Engineer: The target is the sensor histidine kinase NatK-like C-terminal domain-containing protein from Bacillota, possibly just one domain of it.

Target sequence: MLESTIKVDDELALKYLQDIMGKMEIIDVLSTSNMYLNYLIHSKVEKIKSLNIDLTCGFKNTLDFLNLFELTTILGNLIDNAIEAQKYVEKKRFIKLSTIKKADRVRLIIENSCNIEEIHMDNQKLITSKEDKENHGIGFNRVCEVVKEKNGIITRTVNHKIFTVEIVLPIES

Starting minibinder: MKEEELKSLVKEFLKERFGIDNFKVKYERKNGFGYLYAYIKDNETELIIPDSDDLDYDALKSLLEVLLPRRQ

Folding the sequences together gives this model.
Amino acid sequence: MLESTIKVDDELALKYLQDIMGKMEIIDVLSTSNMYLNYLIHSKVEKIKSLNIDLTCGFKNTLDFLNLFELTTILGNLIDNAIEAQKYVEKKRFIKLSTIKKADRVRLIIENSCNIEEIHMDNQKLITSKEDKENHGIGFNRVCEVVKEKNGIITRTVNHKIFTVEIVLPIES
Amino acid sequence: MKEEELKSLVKEFLKERFGIDNFKVKYERKNGFGYLYAYIKDNETELIIPDSDDLDYDALKSLLEVLLPRRQ
Repeated sequence: MLESTIKVDDELALKYLQDIMGKMEIIDVLSTSNMYLNYLIHSKVEKIKSLNIDLTCGFKNTLDFLNLFELTTILGNLIDNAIEAQKYVEKKRFIKLSTIKKADRVRLIIENSCNIEEIHMDNQKLITSKEDKENHGIGFNRVCEVVKEKNGIITRTVNHKIFTVEIVLPIES
Repeated sequence: MKEEELKSLVKEFLKERFGIDNFKVKYERKNGFGYLYAYIKDNETELIIPDSDDLDYDALKSLLEVLLPRRQ
């Protein structure tokens, strides 16, 4: 009474995988041991493809220590922001996602092309003045809240062409 | 953690990461977070640190070290 009792679930899972694989022709199929991570990335692929953005993923840590809410809040919102940043980028649009584990810490890195030449500076913080007006602060604030609860830190670094977000999270539980 | 202790730690981190020690760090505390801003040439860096009792000097130093270039 082992394999035959889950046959219906296997058929549904196979059909779901076939749909995903058909939509991921532009990028390599993401196949990590974390199915929520795979699904989350796949849910963004069609929009990324339609905007001619080169997506690169290097998950040396599959973020299994994050529950579904934490994973979706952190990575989902950061990817959405990275997509929004492309609207003033005319050529060579990219998003790069990577993770690395170092001892009992995980570093999550998202880099994306941007165009910040329209940022106005009169004693204001530079990094987010244009993005704050256009990106609904709600999404990034939610990322910050999750990072705070996990006692991590966030850095955001920008030059005129590349925006980088790095998150470092402890993984002791 | 005292603000001056935090600024000193962050200045050390920025010097090690960017190789520059001629910069200014602005610190703001709002909405349960500490925001530290550094402007270095054409780069602007924002460091966001939760205002949490569990994030003391040693914990923050350990997290920042993950962001440094590899040593040894």

Analyst: Every structure and binding effect here is a computer prediction rather than a measurement.

Engineer: How does the binder fare with E46D, I48L and L60G?

Analyst: That candidate is far inferior by the score, and has no reliable pose. In the template, our best design so far, Glu46 and Ile48 lie on the third strand and pair through their backbones with the target's Arg156 and Ile154. Glu46 also forms a salt bridge with Arg156, while Ile48 rests against the target's Phe140 and Cys144. Shortening one and reshaping the other may spoil that fit, and glycine could loosen the binder's second helix.

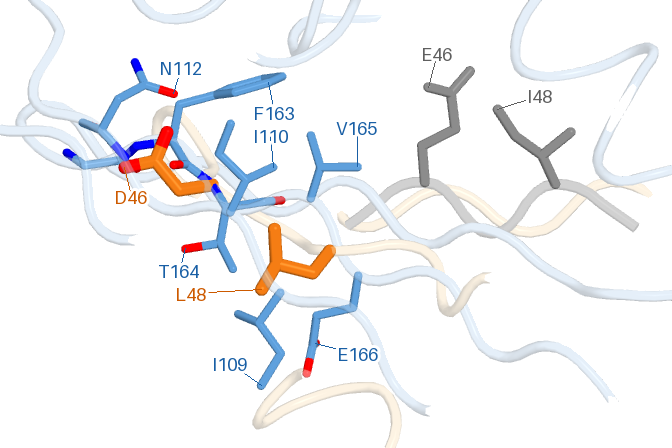
E46D and I48L overlaid on the earlier pose near target Thr164 and Glu166, with old side chains gray, new ones orange and target residues blue. These views use one predicted model apiece and draw its polar contacts as dashes; some don't hold up in repeat predictions, and the text doesn't count them.

Engineer: What about E46P with V66Q?

Analyst: The predicted effect is strongly negative, with no dependable placement. Proline lacks the backbone NH used in strand pairing and cannot form a salt bridge. On the second helix, polar glutamine replaces a valine that lay against the target's Arg105, Arg107 and Val168. Either could be responsible.

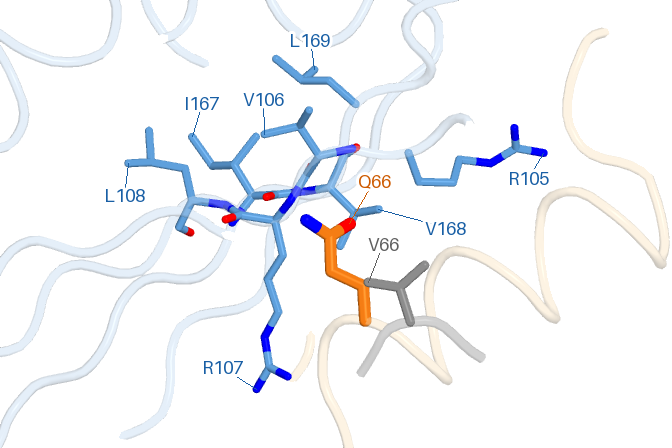
V66Q overlaid on the earlier pose, with target Arg105, Arg107 and Val168.

Engineer: And N43D with L47I?

Analyst: They are expected to hurt. Binder loop position 43 only grazes the target either way. On the third strand, Leu47 touches target Ile153 and Thr155, whereas isoleucine keeps only Thr155. Its earlier branching may suit this surface less well, though the binder's Asp42 also loses target His160.

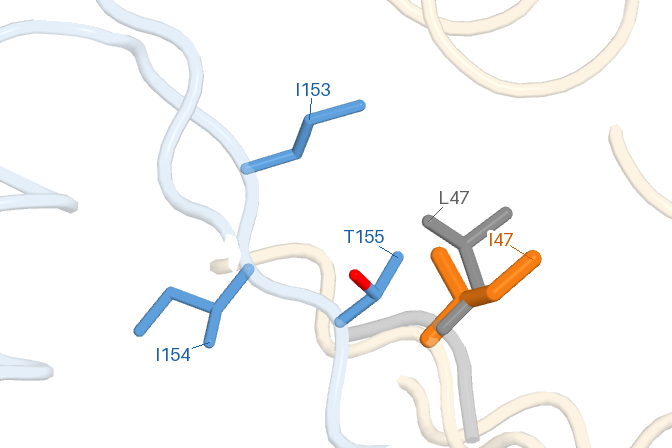
L47I beside target Ile153, Ile154 and Thr155.

Engineer: Suppose we combine E46Q, I48W and S62D.

Analyst: The result is much inferior by the score, and its pose is uncertain. Glutamine removes the charge facing target Arg156, and tryptophan may be too bulky beside target Phe140. Aspartate replaces a helix serine that hydrogen-bonded to target Arg105. Their effects can't be separated.

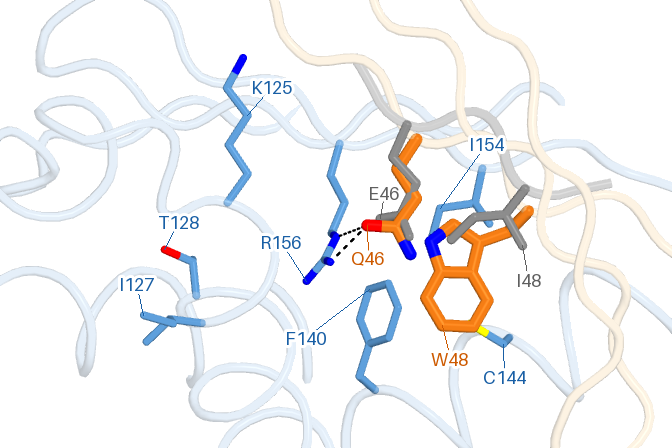
I48W and E46Q with target Phe140, Cys144, Ile154 and Arg156.

Engineer: What do L63N, L64A and L67D do?

Analyst: They are expected to hurt badly, leaving no credible pose. These leucines on the second helix together cover the target's Ile153 and Val168 and touch Arg105, Arg107 and Glu166. Replacing all three probably strips away too much nonpolar surface, and aspartate might also repel Glu166.

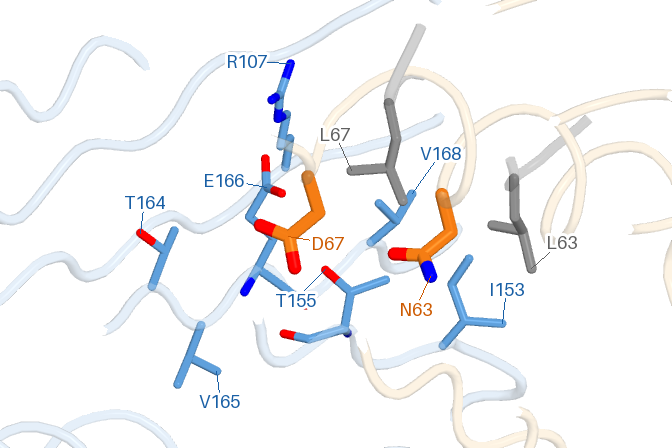
L63N and L67D overlaid on the earlier pose, with target Arg107, Ile153, Glu166 and Val168.

Engineer: How about L55F, S62A and L63H?

Analyst: The predicted effect is positive, and this becomes the template. Binder loop residue Leu55 had no lasting contact, but phenylalanine reaches target Asn151 and Ile153. His63 keeps the leucine's packing, adds target Gly152 and Pro170, and hydrogen-bonds to Arg105 and the Asn151 backbone. Ala62 gives up the serine's bond to Arg105. Broader coverage with polar anchoring plausibly helps, though no single substitution can take the credit.

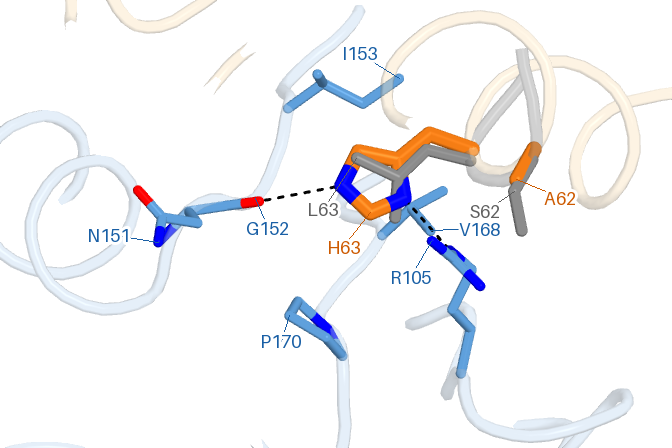
L63H and S62A with target Arg105, Asn151, Ile153 and Pro170.

Engineer: From there, what happens with D42G, F55Y and L68T?

Analyst: This candidate is inferior by the score. All three sit in binder loops. Tyr55 only brushes target Asn151 and Ile153, where phenylalanine sat snugly, and positions 42 and 68 had little contact to lose. The looser ring or glycine's flexibility may contribute.

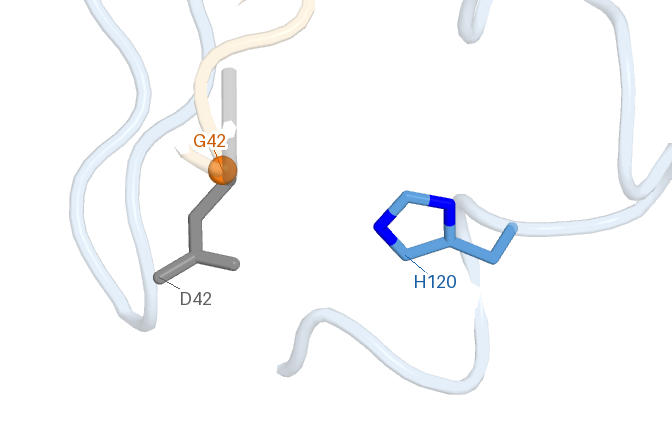
D42G near target His120.

Engineer: And R17W, E28Q and T45E?

Analyst: Their predicted effect is sharply negative, and the binder finds no convincing position. Arg17, on its first helix, had a salt bridge with target Glu166, while Glu28 on its first strand hardly participated. Thr45 hydrogen-bonded to target Thr157, so a long, charged replacement might disturb the paired strands.

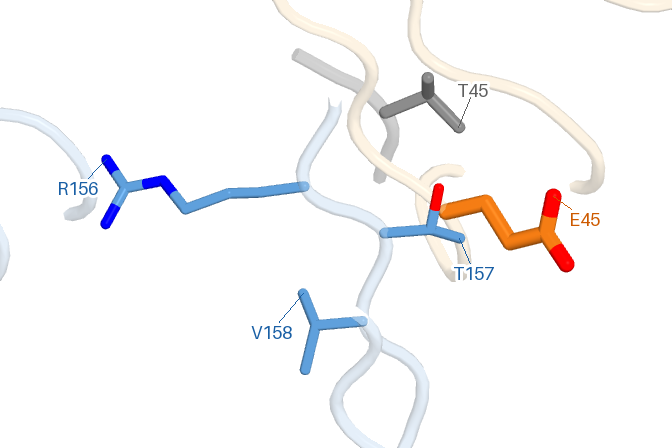
T45E overlaid on the earlier pose, with target Arg156, Thr157 and Val158.

Engineer: What comes of F33Y with D42L?

Analyst: That pair is expected to hurt considerably. Phe33, on the binder's second strand, lies against Cys144, Glu145 and Lys148 of a target helix, and tyrosine loses Glu145. Leu42 makes no lasting contact, and the binder's Asn43 and Leu60 lose their packing. These modest changes don't fully explain the drop.

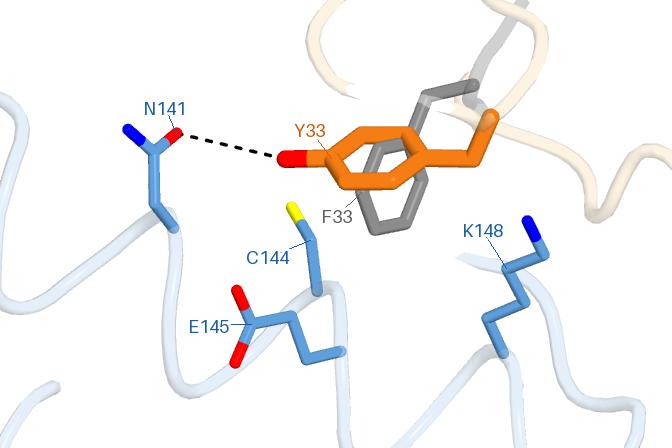
F33Y with target Cys144, Glu145 and Lys148.

Engineer: What if we introduce A62Y and E65Y?

Analyst: The score rates that far inferior, with no trustworthy pose. The original helix residues only skim target Arg105 and Lys102, respectively. Two large rings may crowd that edge, but the contacts don't establish a cause.

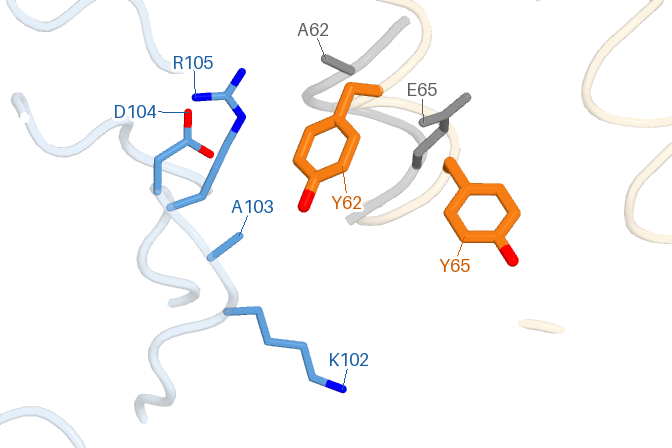
A62Y and E65Y with target Lys102 and Arg105.

Engineer: How do Y37F and L68V compare?

Analyst: The predicted effect is about neutral, so the template stays. On the binder's second strand, position 37 loses its packing against target Leu126, while position 68 remains peripheral. Binder Ile48 also loses side-chain contact with target Ile154, and binder Val66 its backbone bond to target Arg107. Those contacts appear dispensable here.

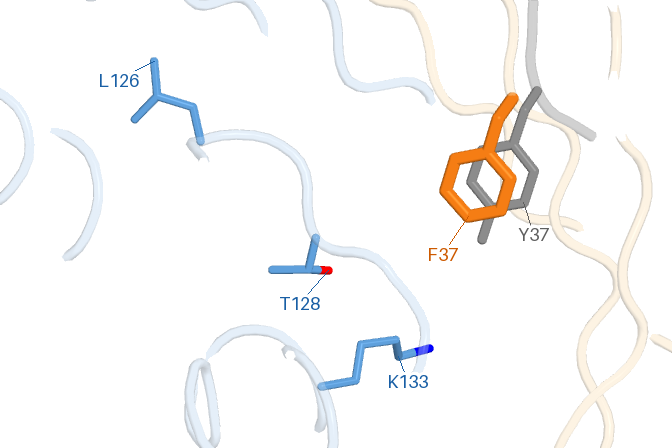
Y37F near target Leu126, Thr128 and Lys133.

Engineer: And Y37M with H63F?

Analyst: The predicted effect is heavily negative. Met37 scarcely reaches target Leu126, but losing that packing was just tolerated. Phe63 covers much the same surface as histidine, yet cannot hydrogen-bond to target Arg105 or the Asn151 backbone. I infer that this site rewards polar bonding as well as packing.

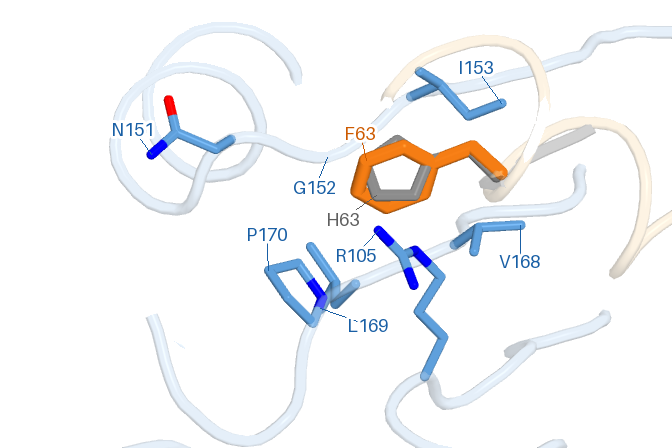
H63F with target Arg105, Asn151, Ile153 and Val168.

Engineer: What is the outlook for F33V, L47D and I48Q?

Analyst: They are expected to hurt severely, and no pose is reliable. Valine shrinks the ring facing the target helix. The other two put charged or polar groups where the binder's strand meets target Ile153, Thr155 and Phe140. Burying such groups without partners is generally costly.

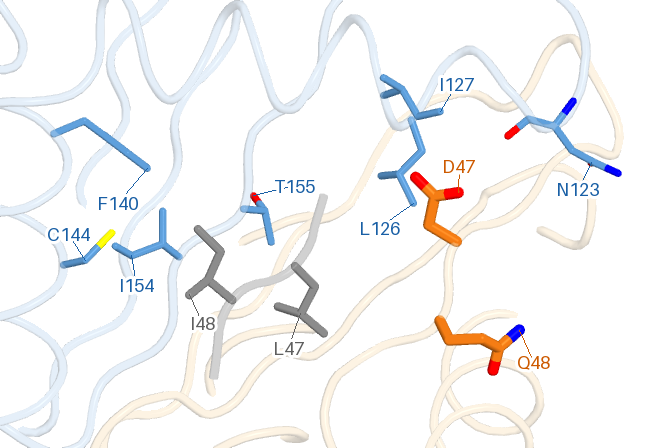
I48Q and L47D overlaid on the earlier pose, with target Phe140, Ile154 and Thr155.

Engineer: How does R17Y with F55K do?

Analyst: It is greatly inferior by the score. Tyr17 loses the salt bridge to target Glu166 and gains nothing steady. Lys55 only grazes target Asn151 and Ile153, and binder Leu60 also comes off Ile153. A flexible, charged chain may be a poor cover for that patch.

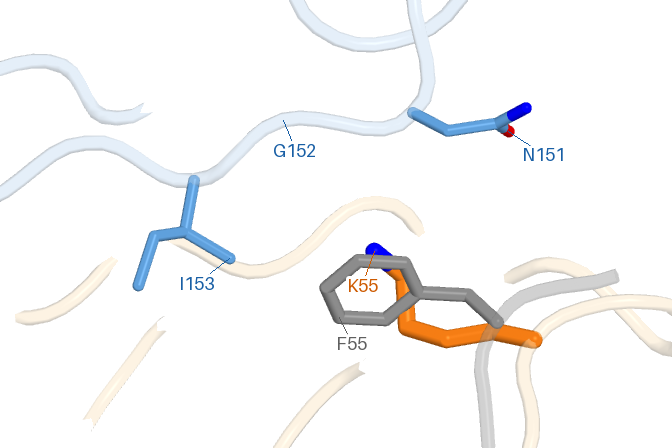
F55K with target Asn151, Gly152 and Ile153.

Engineer: What about E46R and L68I?

Analyst: The predicted effect is large and negative. Arg46 preserves backbone pairing with target Arg156, but replaces the salt bridge with neighboring positive charges. Since Ile68 stays peripheral, as the tolerated valine did, repulsion is the likelier explanation.

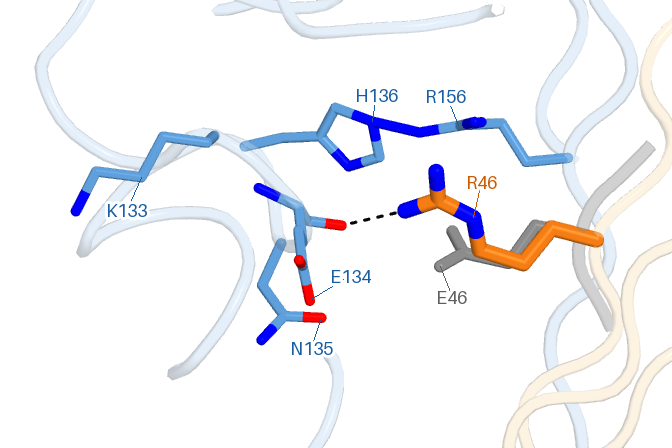
E46R with target Arg156 and the loop from Lys133 to His136.

Engineer: And E28R with F55Y?

Analyst: The score is essentially unchanged, and we keep the template. Arg28 hardly touches the target, while Tyr55 rests on target Asn151 and hydrogen-bonds to the Gly152 backbone, so tyrosine can be accommodated. The pose shifts, bringing the binder's Asn31, Tyr35 and Thr45 onto target Glu145, Cys144 and Thr155. That may offset losses, including the binder's Arg17 salt bridge.

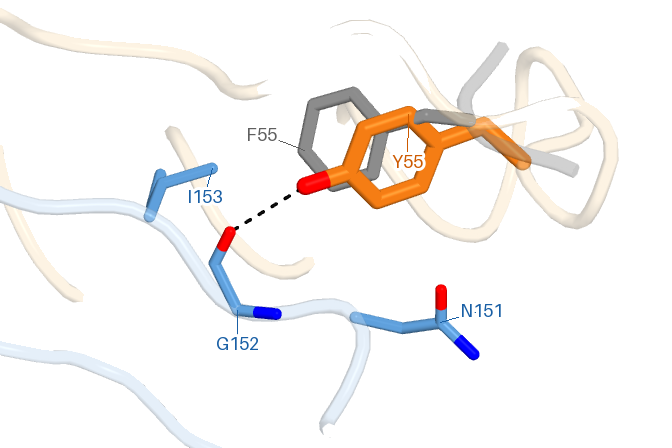
F55Y with target Asn151, Gly152 and Ile153.

Engineer: What happens with R17L and H63N?

Analyst: This candidate is superior by the score and becomes the template. Leu17 has no stable target contact, giving up both the salt bridge to Glu166 and an unfavorable approach to Arg107. The smaller Asn63 keeps its hydrogen bonds to target Arg105 and Asn151 and still touches Ile153 and Val168. The pose shifts, again engaging binder Asn31, Tyr35 and Thr45. Either substitution could drive the gain. Asn63 now has Leu64 and Leu67 beside it, unlike in the earlier candidate that carried it.

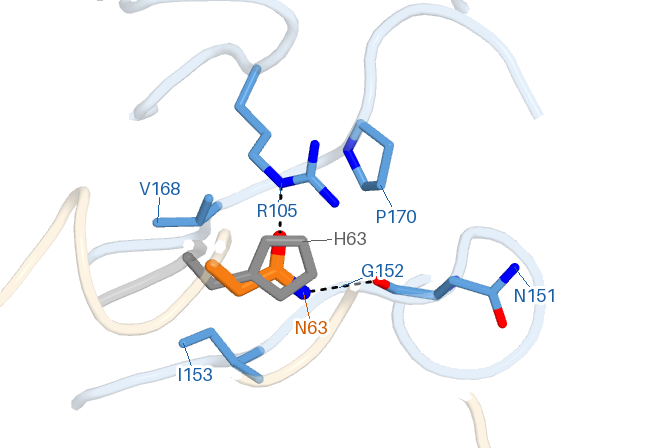
H63N with target Arg105, Asn151, Ile153 and Val168.

Engineer: What about N63H, P69I and Q72N?

Analyst: They are expected to hurt substantially. His63 now hydrogen-bonds to target Thr155 instead of Arg105 and Asn151, and binder Asn31 loses target Glu145. Neither tail position, 69 or 72, holds the target, though removing proline could alter the backbone. Histidine's fit seems to depend on its surroundings.

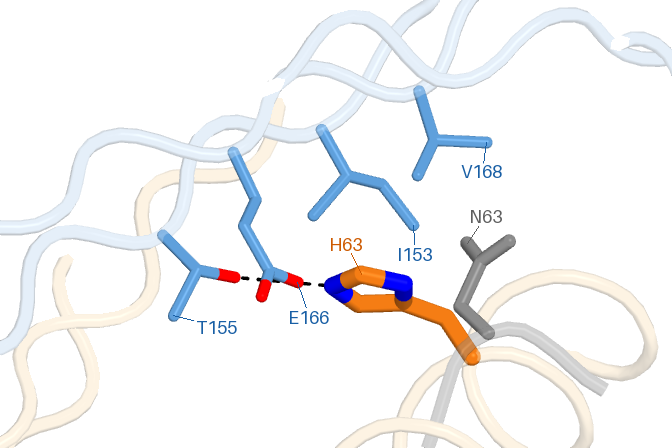
N63H with target Ile153, Thr155, Glu166 and Val168, the old binder overlaid on the new pose.

Engineer: Which design is best overall?

Analyst: The one carrying R17L, L55F, S62A and L63N relative to the start. It is far superior to the start by the score, with a confidently predicted interface.

Its sequence is: MKEEELKSLVKEFLKELFGIDNFKVKYERKNGFGYLYAYIKDNETELIIPDSDDFDYDALKANLEVLLPRRQ

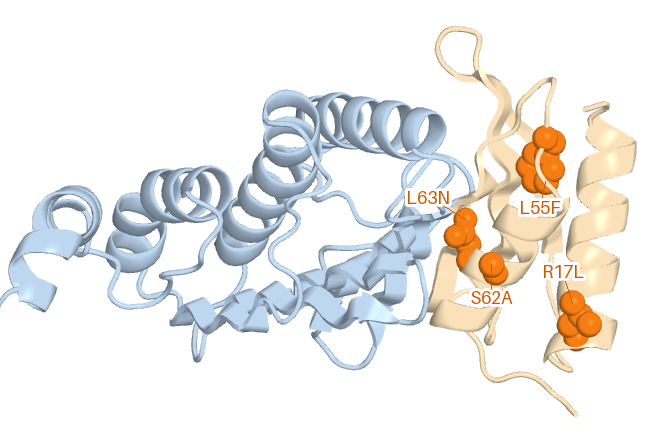
The final complex, with the target pale blue, the binder pale orange and side chains differing from the start as orange spheres.

Engineer: So what does this target want from a binder?

Analyst: The predictions favor a strand that pairs with the target's Ile154, Arg156 and Val158 through binder positions 48, 46 and 44. Along it, they favor Thr45 for hydrogen bonding, Glu46 opposite the arginine, and nonpolar Leu47 and Ile48. Nearby, the binder's Phe33, Tyr35 and Asn31 engage the target helix.

They also favor a binder helix covering target Ile153 and Val168 with nonpolar Leu64, Val66 and Leu67, a small residue at 62, and a side chain at 63 that hydrogen-bonds to target Arg105 and Asn151. An aromatic ring suits binder position 55, and the salt bridge at 17 appears optional.

They argue against proline or positive charge at 46, polar replacements at the nonpolar contacts, and bulky rings at 48, 62 and 65. Because the substitutions came in groups, each single-position preference remains an inference.